Student: The target is a Tll0287-like domain-containing protein from Campylobacterota.

Target sequence: MNIGRLTFIGLMTSVMLFASQSGQNAMGPKPKKGDGEISQVVKTGQNATKLLLKTLGGNMKKHMKSGGPADALNFCALNAAKLTAKVDEKLGKNVSVKRITLKPRNPANEAEKDERKVLEALQTLHETGVRLPRHLIQETDGGYKFYKPLKIAKKVCLKCHGTNIDPKLEKTIAKFYPTDKATGYKMGDLRGAIVVTIKK

Starting minibinder: MSELEELKEFVREYAEKNGLKVEEVLKKPEELHEEIGEKAFDLFSKVLKVMIKSPEFSAEYLYEVFRVFKKKYKS

Computed backbone of the complex, before any changes:
Amino acid sequence: MNIGRLTFIGLMTSVMLFASQSGQNAMGPKPKKGDGEISQVVKTGQNATKLLLKTLGGNMKKHMKSGGPADALNFCALNAAKLTAKVDEKLGKNVSVKRITLKPRNPANEAEKDERKVLEALQTLHETGVRLPRHLIQETDGGYKFYKPLKIAKKVCLKCHGTNIDPKLEKTIAKFYPTDKATGYKMGDLRGAIVVTIKK
Amino acid sequence: MSELEELKEFVREYAEKNGLKVEEVLKKPEELHEEIGEKAFDLFSKVLKVMIKSPEFSAEYLYEVFRVFKKKYKS
């Protein structure tokens, strides 16, 4: 069996759509350029993603349990940027991580131009019902960007991002985030992504 | 350059990097354009351009995307 995912075939069928699997024999195969490099990008991206989610999620869970949505919101407003910066420091100067979205609560999480195109593609896939990829990679001039899609995965997220938010909590949101766009979500909706920037 | 020509170029680049023929990645993109209409093809090509660099890219996944888009936008 092939090592790694080699899903392309040279099958010529009457189907208008492609059907592919590599069945080429005796070809002088091109080396798999970047296989080791791409594998390292994936490992780095997954590590950075896991660290950020653990750091932010652990603190969010703690504050939700101790003081509910208002306490968790206050904690995030005051500390999420600092915690993200600490994660960046742990990752080293060639790797950085951030949360990005098309509908920012914090304006600092608004996707950059190139990142917006990726999020729009993910949103289109989600809206049409196609399974989202677990991650994807964008090659850049200076290296790579690794993207991990984030969905609304837990009902507790809807306390701050849903369609029916406690009016007292809405006032707190407006206080910290006067330009907030991060409401109206339902379970399973695409919230945004974690993007890991990796310099060569 | 049109969306169709940009898509062809991305497919060619991907095929070269992976030692594949272009038609093993995406057959007859003009026929796909004709089958699903301009708007749906534009969305499909934008998705493909992003996904073609994904480790999870496969002909099977691309076919799934196409089938869903055709169903949603063709009628």

Tutor: Every structure and binding effect we discuss is predicted rather than measured.

Student: The first trial changes the binder's E to Q at position 60 and F to H at position 69. Does it bind worse than the start?

Tutor: Yes, it is predicted to be worse, so the start remains the running best. Both mutations lie in helix 4, but neither design is placed reliably on the target, so contacts cannot explain why.

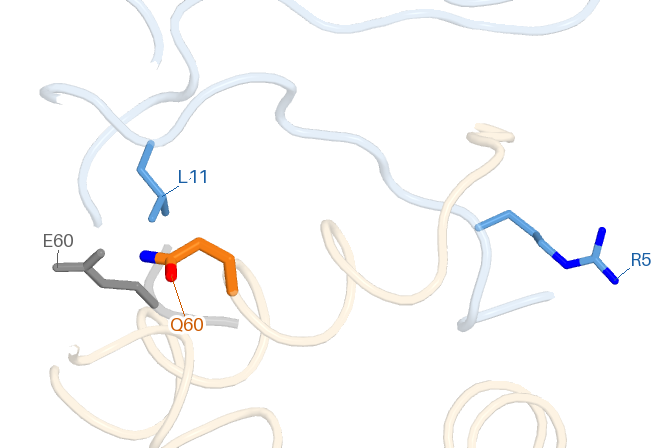
E to Q at binder position 60, with the old side chain gray, the new one orange, and target R5 and L11 blue. Each close-up shows one of several predicted models, with close polar atoms joined by dashes; only those that persist from model to model count as bonds in the text.

Student: How do you rate L to E at position 20, K to N at 53 and V to M at 65?

Tutor: Highly beneficial, by prediction, and this becomes the running best. The binder now has a credible placement. Its M65, in helix 4, rests against target L125, N53 in helix 3 grazes target I137 and Q138, and loop residue E20 makes no lasting contact. Methionine's longer nonpolar chain may suit the leucine, but no mutation is isolated.

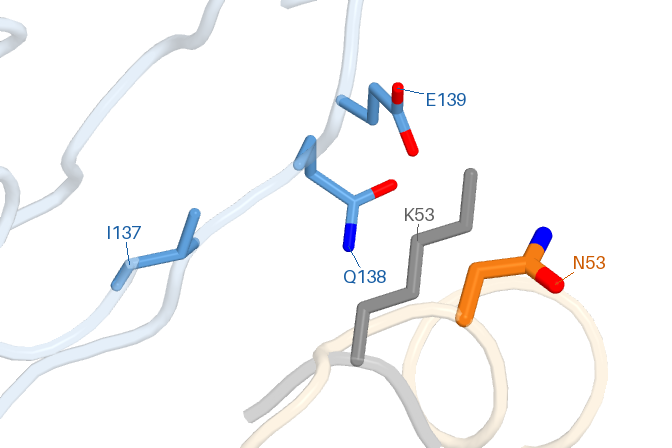
K to N at position 53, with target I137, Q138 and E139.

Student: How do Y to L at position 61 and F to P at 69 alter recognition?

Tutor: Predicted recognition worsens sharply, and both are dropped. Binder Y61 lies against target V130 and P133 and hydrogen-bonds to the R131 backbone, while binder F69 covers target T124, T128 and V130. The variant has no dependable placement. Losing two rings could explain that, as could proline distorting helix 4.

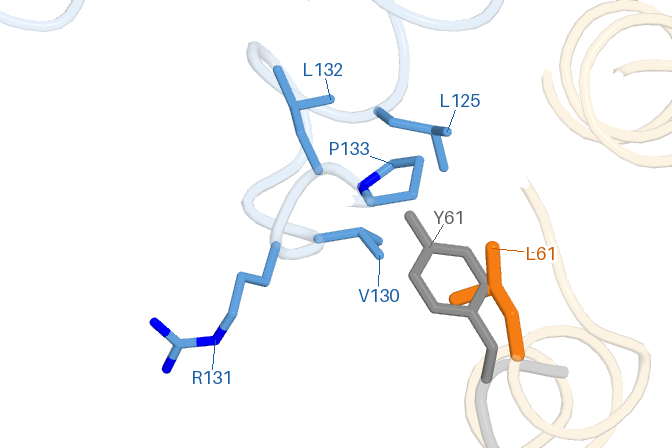
Y to L at position 61, overlaid on the earlier pose, with target V130, R131 and P133.

Student: Is the variant with V to M at position 47 worse than the running best?

Tutor: Yes, far worse in the predictions, so valine stays. From helix 3 it nestles against target A121, T124 and L125. Methionine meets target A121 and L136 with the binder in a different pose, suggesting that the original spot is too tight for it.

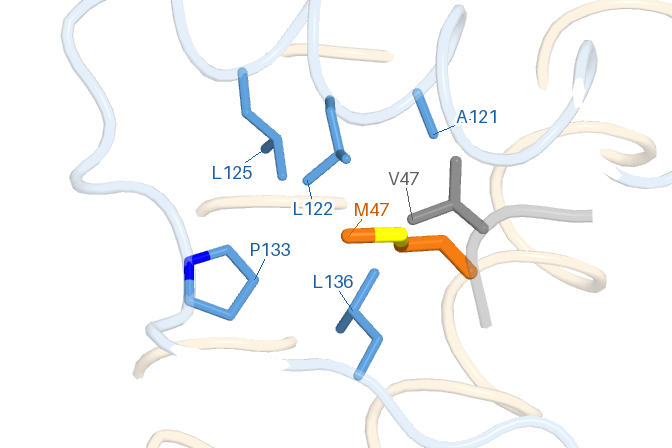
V to M at position 47, with target A121, L125 and L136.

Student: Rate M to F at position 51 with V to K at 68.

Tutor: Most likely neutral for predicted binding, so neither is kept. In helix 3, F51 touches the same hydrophobic target residues as methionine: L125, P133 and L136. In helix 4, K68 keeps valine's contacts with target G129 and V130 but loses T128. The binder shifts and gives up some packing elsewhere, with no evident net cost.

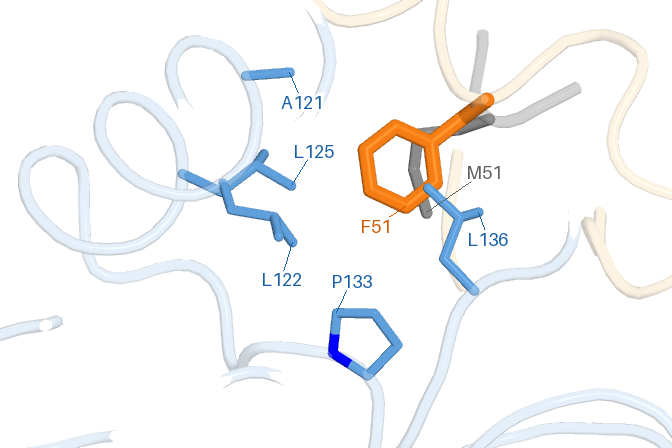
M to F at position 51, with target L125, P133 and L136.

Student: What do V to S at position 50 and V to A at 68 do to recognition?

Tutor: Modelled recognition worsens, and both valines stay. Binder V50, in helix 3, sits against target K117, V118 and A121, and its backbone hydrogen-bonds to Q138. In a different pose, serine instead meets target L136 and pairs backbones with I137. Binder A68 retains only target T128. Both mutations remove nonpolar surface, which may loosen the fit.

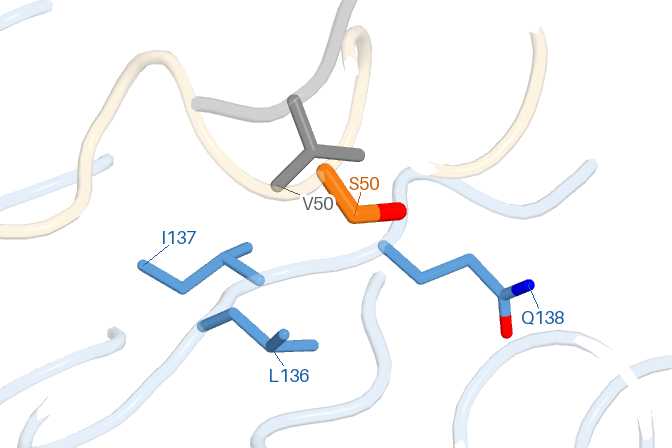
V to S at position 50, with target L136, I137 and Q138.

Student: Is binding worse with Y to D at position 61 and K to M at 72?

Tutor: Yes, it is computed to be much worse, and neither is retained. Binder D61 forms a salt bridge with target R131 but loses tyrosine's packing and hydrogen bond. Position 72, in helix 4, touches target T128 either way. The binder also shifts, losing its bond to target Q138. A charge pair seems a poor substitute for the ring, though M72 may contribute.

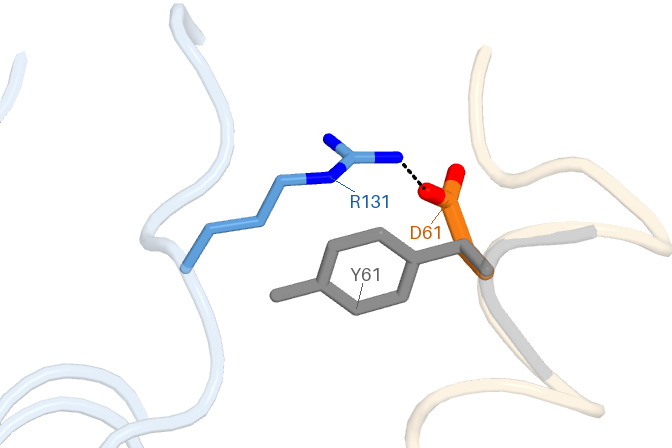
Y to D at position 61, with target R131.

Student: How would you rate V to M at position 47, V to F at 50 and Y to W at 61?

Tutor: Very harmful, the predictions say, so all are discarded. Binder M47 keeps valine's partners, F50 reaches target L122, L125 and L136, and W61 preserves the bond to target R131. Yet the binder moves, and its loop residues S54 and P55 lose their hold on target L136, I137 and I38. The added bulk may be excessive, although M47 is already damaging alone.

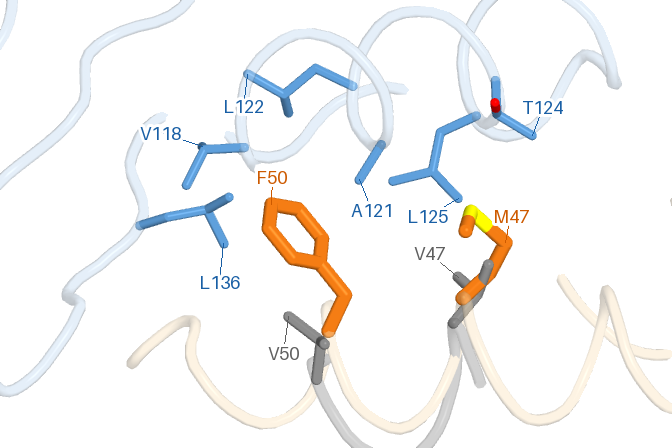
V to F at position 50 and V to M at 47, with target V118, A121, L125 and L136.

Student: How does recognition respond to N to K at position 53 and S to K at 75?

Tutor: It is predicted to improve, making this the running best. The restored K53 only brushes target Q138, where asparagine brushes I137 too, and the binder's terminal position 75 has no stable contact either way. Added positive charge might matter, but the contacts do not explain the gain.

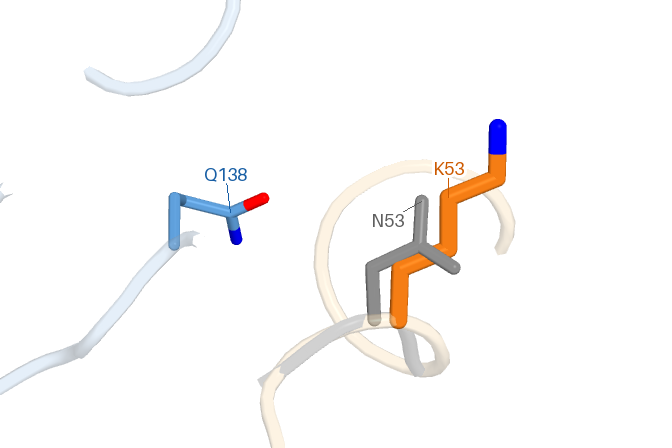
N to K at position 53, with target Q138.

Student: Does K to F at position 53 make binding worse?

Tutor: Yes, predicted binding is far worse, so lysine stays. Where lysine skims target Q138, phenylalanine presses on Q138 and L17 and pairs backbones with I137. The pose moves, breaking the hydrogen bonds from binder V50 and S54 to target Q138 and I137. The ring may draw the binder into a poorer arrangement.

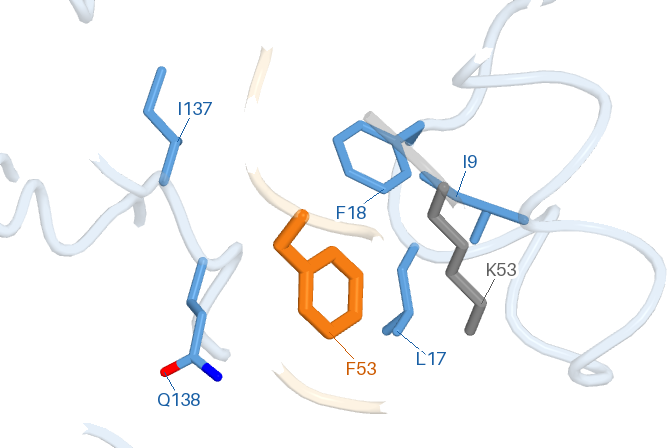
K to F at position 53, with target L17, I137 and Q138.

Student: Rate V to N at position 50 with K to Q at 72.

Tutor: Strongly harmful, going by the predictions, and neither is adopted. Binder Q72 still meets target T128, but N50 hardly reaches target V118 and A121, and the binder shifts. A polar amide probably suits that nonpolar patch less than valine does, though this trial cannot separate the mutations.

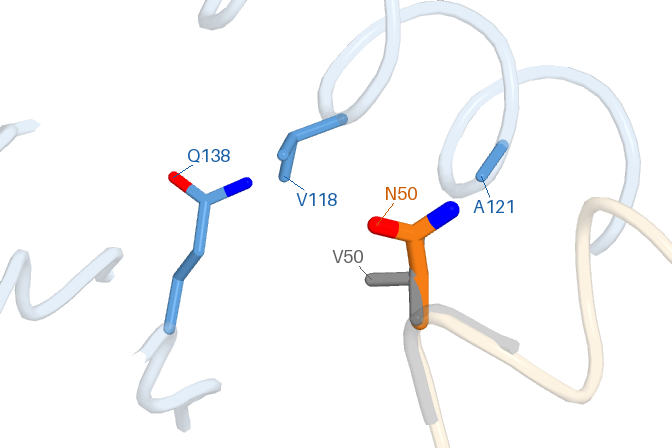
V to N at position 50, with target V118, A121 and Q138.

Student: How do L to I at position 43, V to I at 50 and F to W at 69 affect recognition?

Tutor: Computed recognition is essentially unchanged, and the running best stands. In helix 3, I43 loosens the contact with target T124, while I50 keeps target V118 and A121 without the Q138 bond. Binder W69 spreads beyond target T128 and V130 onto T124 and L125. Gains and losses may cancel.

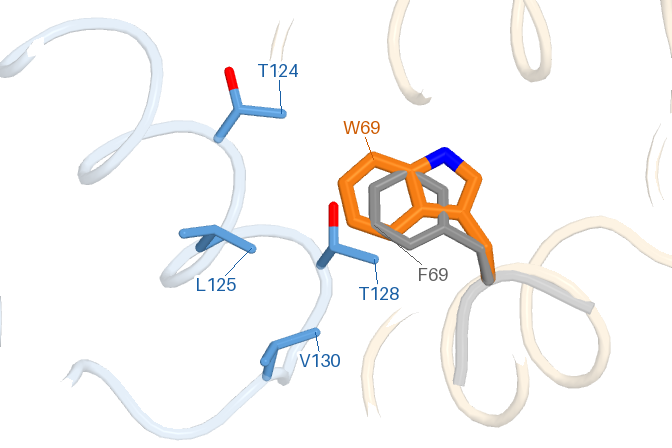
F to W at position 69, with target T124, L125, T128 and V130.

Student: Is V to M at position 50 worse than the running best?

Tutor: Yes, it is expected to bind worse, so valine remains. Methionine keeps target V118 and A121 and adds K117, but the backbone bond to Q138 disappears. Being hydrophobic is apparently not enough here, and a compact, branched shape may matter too.

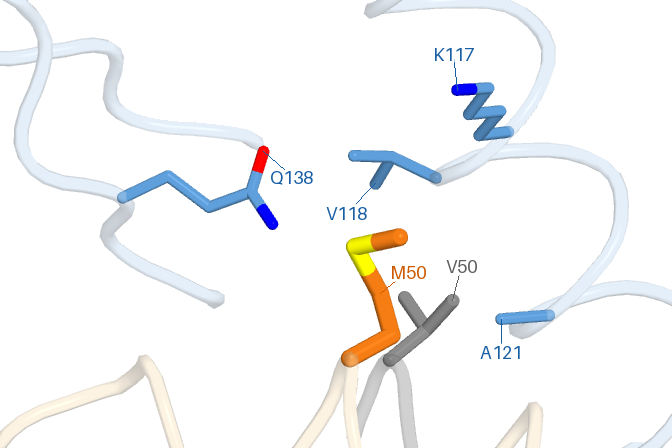
V to M at position 50, with target K117, V118, A121 and Q138.

Student: What is your rating of F to L at position 10?

Tutor: Most likely beneficial for predicted binding, and it joins the running best. Neither residue at this helix 1 position touches the target consistently, so the contacts leave the improvement unexplained.

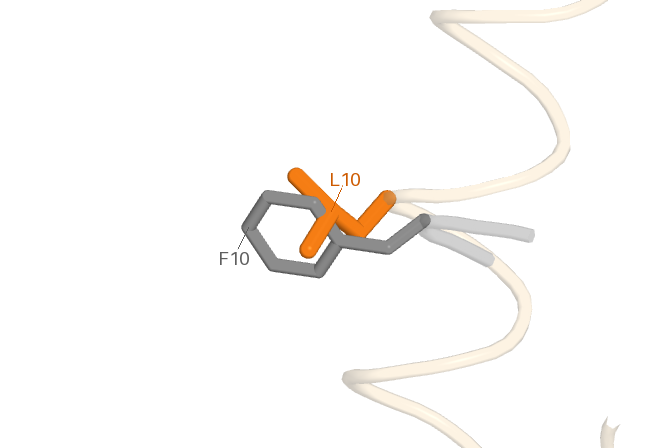
F to L at position 10, with no target residue close enough to draw.

Student: How do V to A at position 47 and E to G at 56 change recognition?

Tutor: Predicted recognition stays about level, and neither is carried forward. Binder A47 keeps target A121 and L125 but loses T124. In the loop, G56 gives up packing with target I38 and H135 and a hydrogen bond to H135. As the binder shifts, its F69 gains target T124 and L125, perhaps compensating.

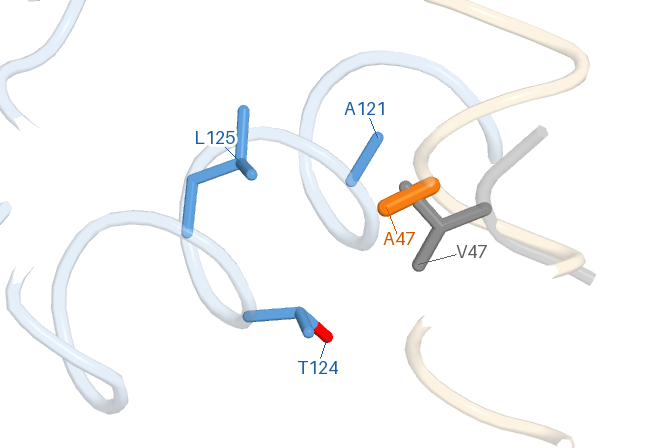
V to A at position 47, with target A121, T124 and L125.

Student: Is binding worse with M to L at position 51?

Tutor: No, the predictions are comparable, and methionine stays. Leucine loses target P133 but holds L125 and L136. Taken with the phenylalanine variant, this suggests that the patch accepts several hydrophobic shapes.

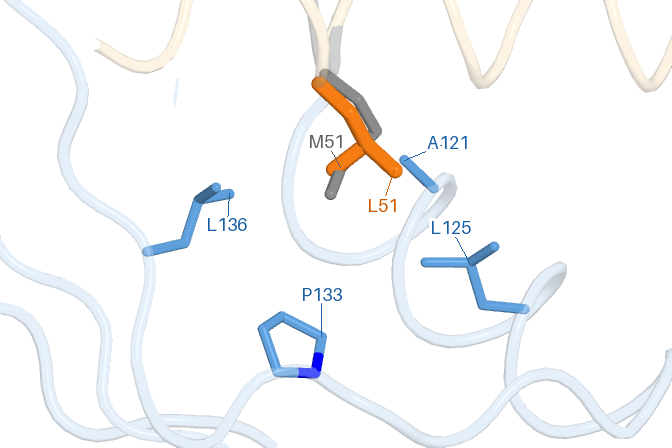
M to L at position 51, with target L125, P133 and L136.

Student: Rate P to L at position 29 with V to A at 68.

Tutor: Neutral, as modelled, so neither is taken up. Position 29, in helix 2, has no persistent contact either way. Alanine only skims target T128, G129 and V130, where valine sits snugly. Elsewhere, binder K72 gains a hydrogen bond to the backbone of target E127 while binder Y73 loses one to target T128, possibly an even trade.

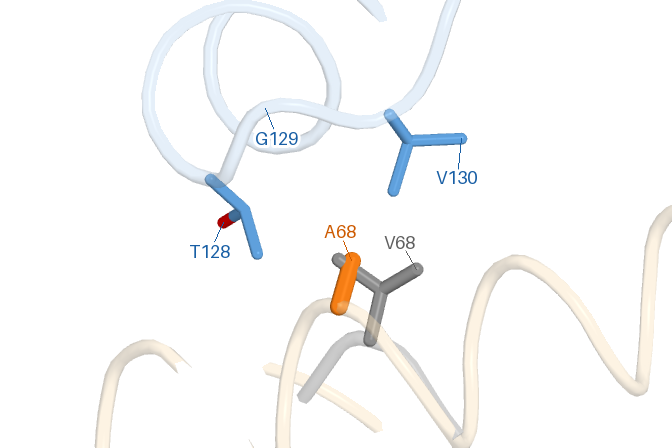
V to A at position 68, with target T128, G129 and V130.

Student: Which design is best overall?

Tutor: The running best that includes L10: MSELEELKELVREYAEKNGEKVEEVLKKPEELHEEIGEKAFDLFSKVLKVMIKSPEFSAEYLYEMFRVFKKKYKK

It is predicted to bind far better than the start, with a confidently modelled interface. It carries F to L at position 10, L to E at 20, V to M at 65 and S to K at 75.

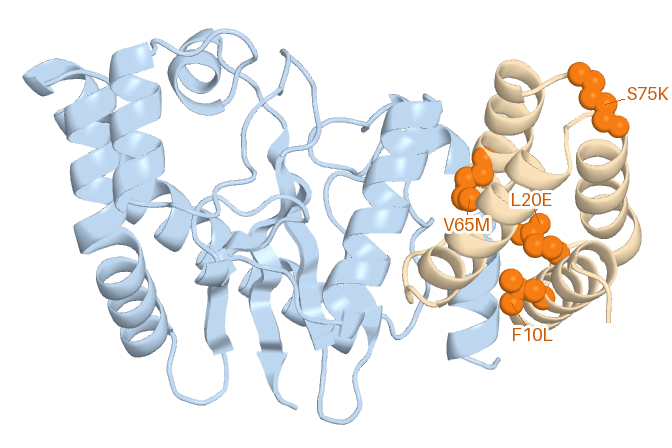
The final complex, with the target pale blue, the binder pale orange, and side chains that differ from the start as orange spheres.

Student: What does this target want from a binder?

Tutor: The predictions favor a largely nonpolar face on helices 3 and 4. Binder position 47 suits a small residue against target A121 and L125, position 50 a compact, branched hydrophobe against V118 and A121, and position 51 a larger hydrophobe against L125 and L136. The binder's S54 and E56 add hydrogen bonds to target I137 and H135, though E56 seems dispensable.

In helix 4, they favor tyrosine at 61 against target V130, R131 and P133, methionine at 65 against target L125, and a hydrophobic ring at 69 against target T128 and V130, although none is varied alone. Position 68 appears more forgiving.

They disfavor methionine at 47, long or polar side chains at 50, phenylalanine at 53 and, less certainly, replacing Y61 or putting histidine or proline at 69.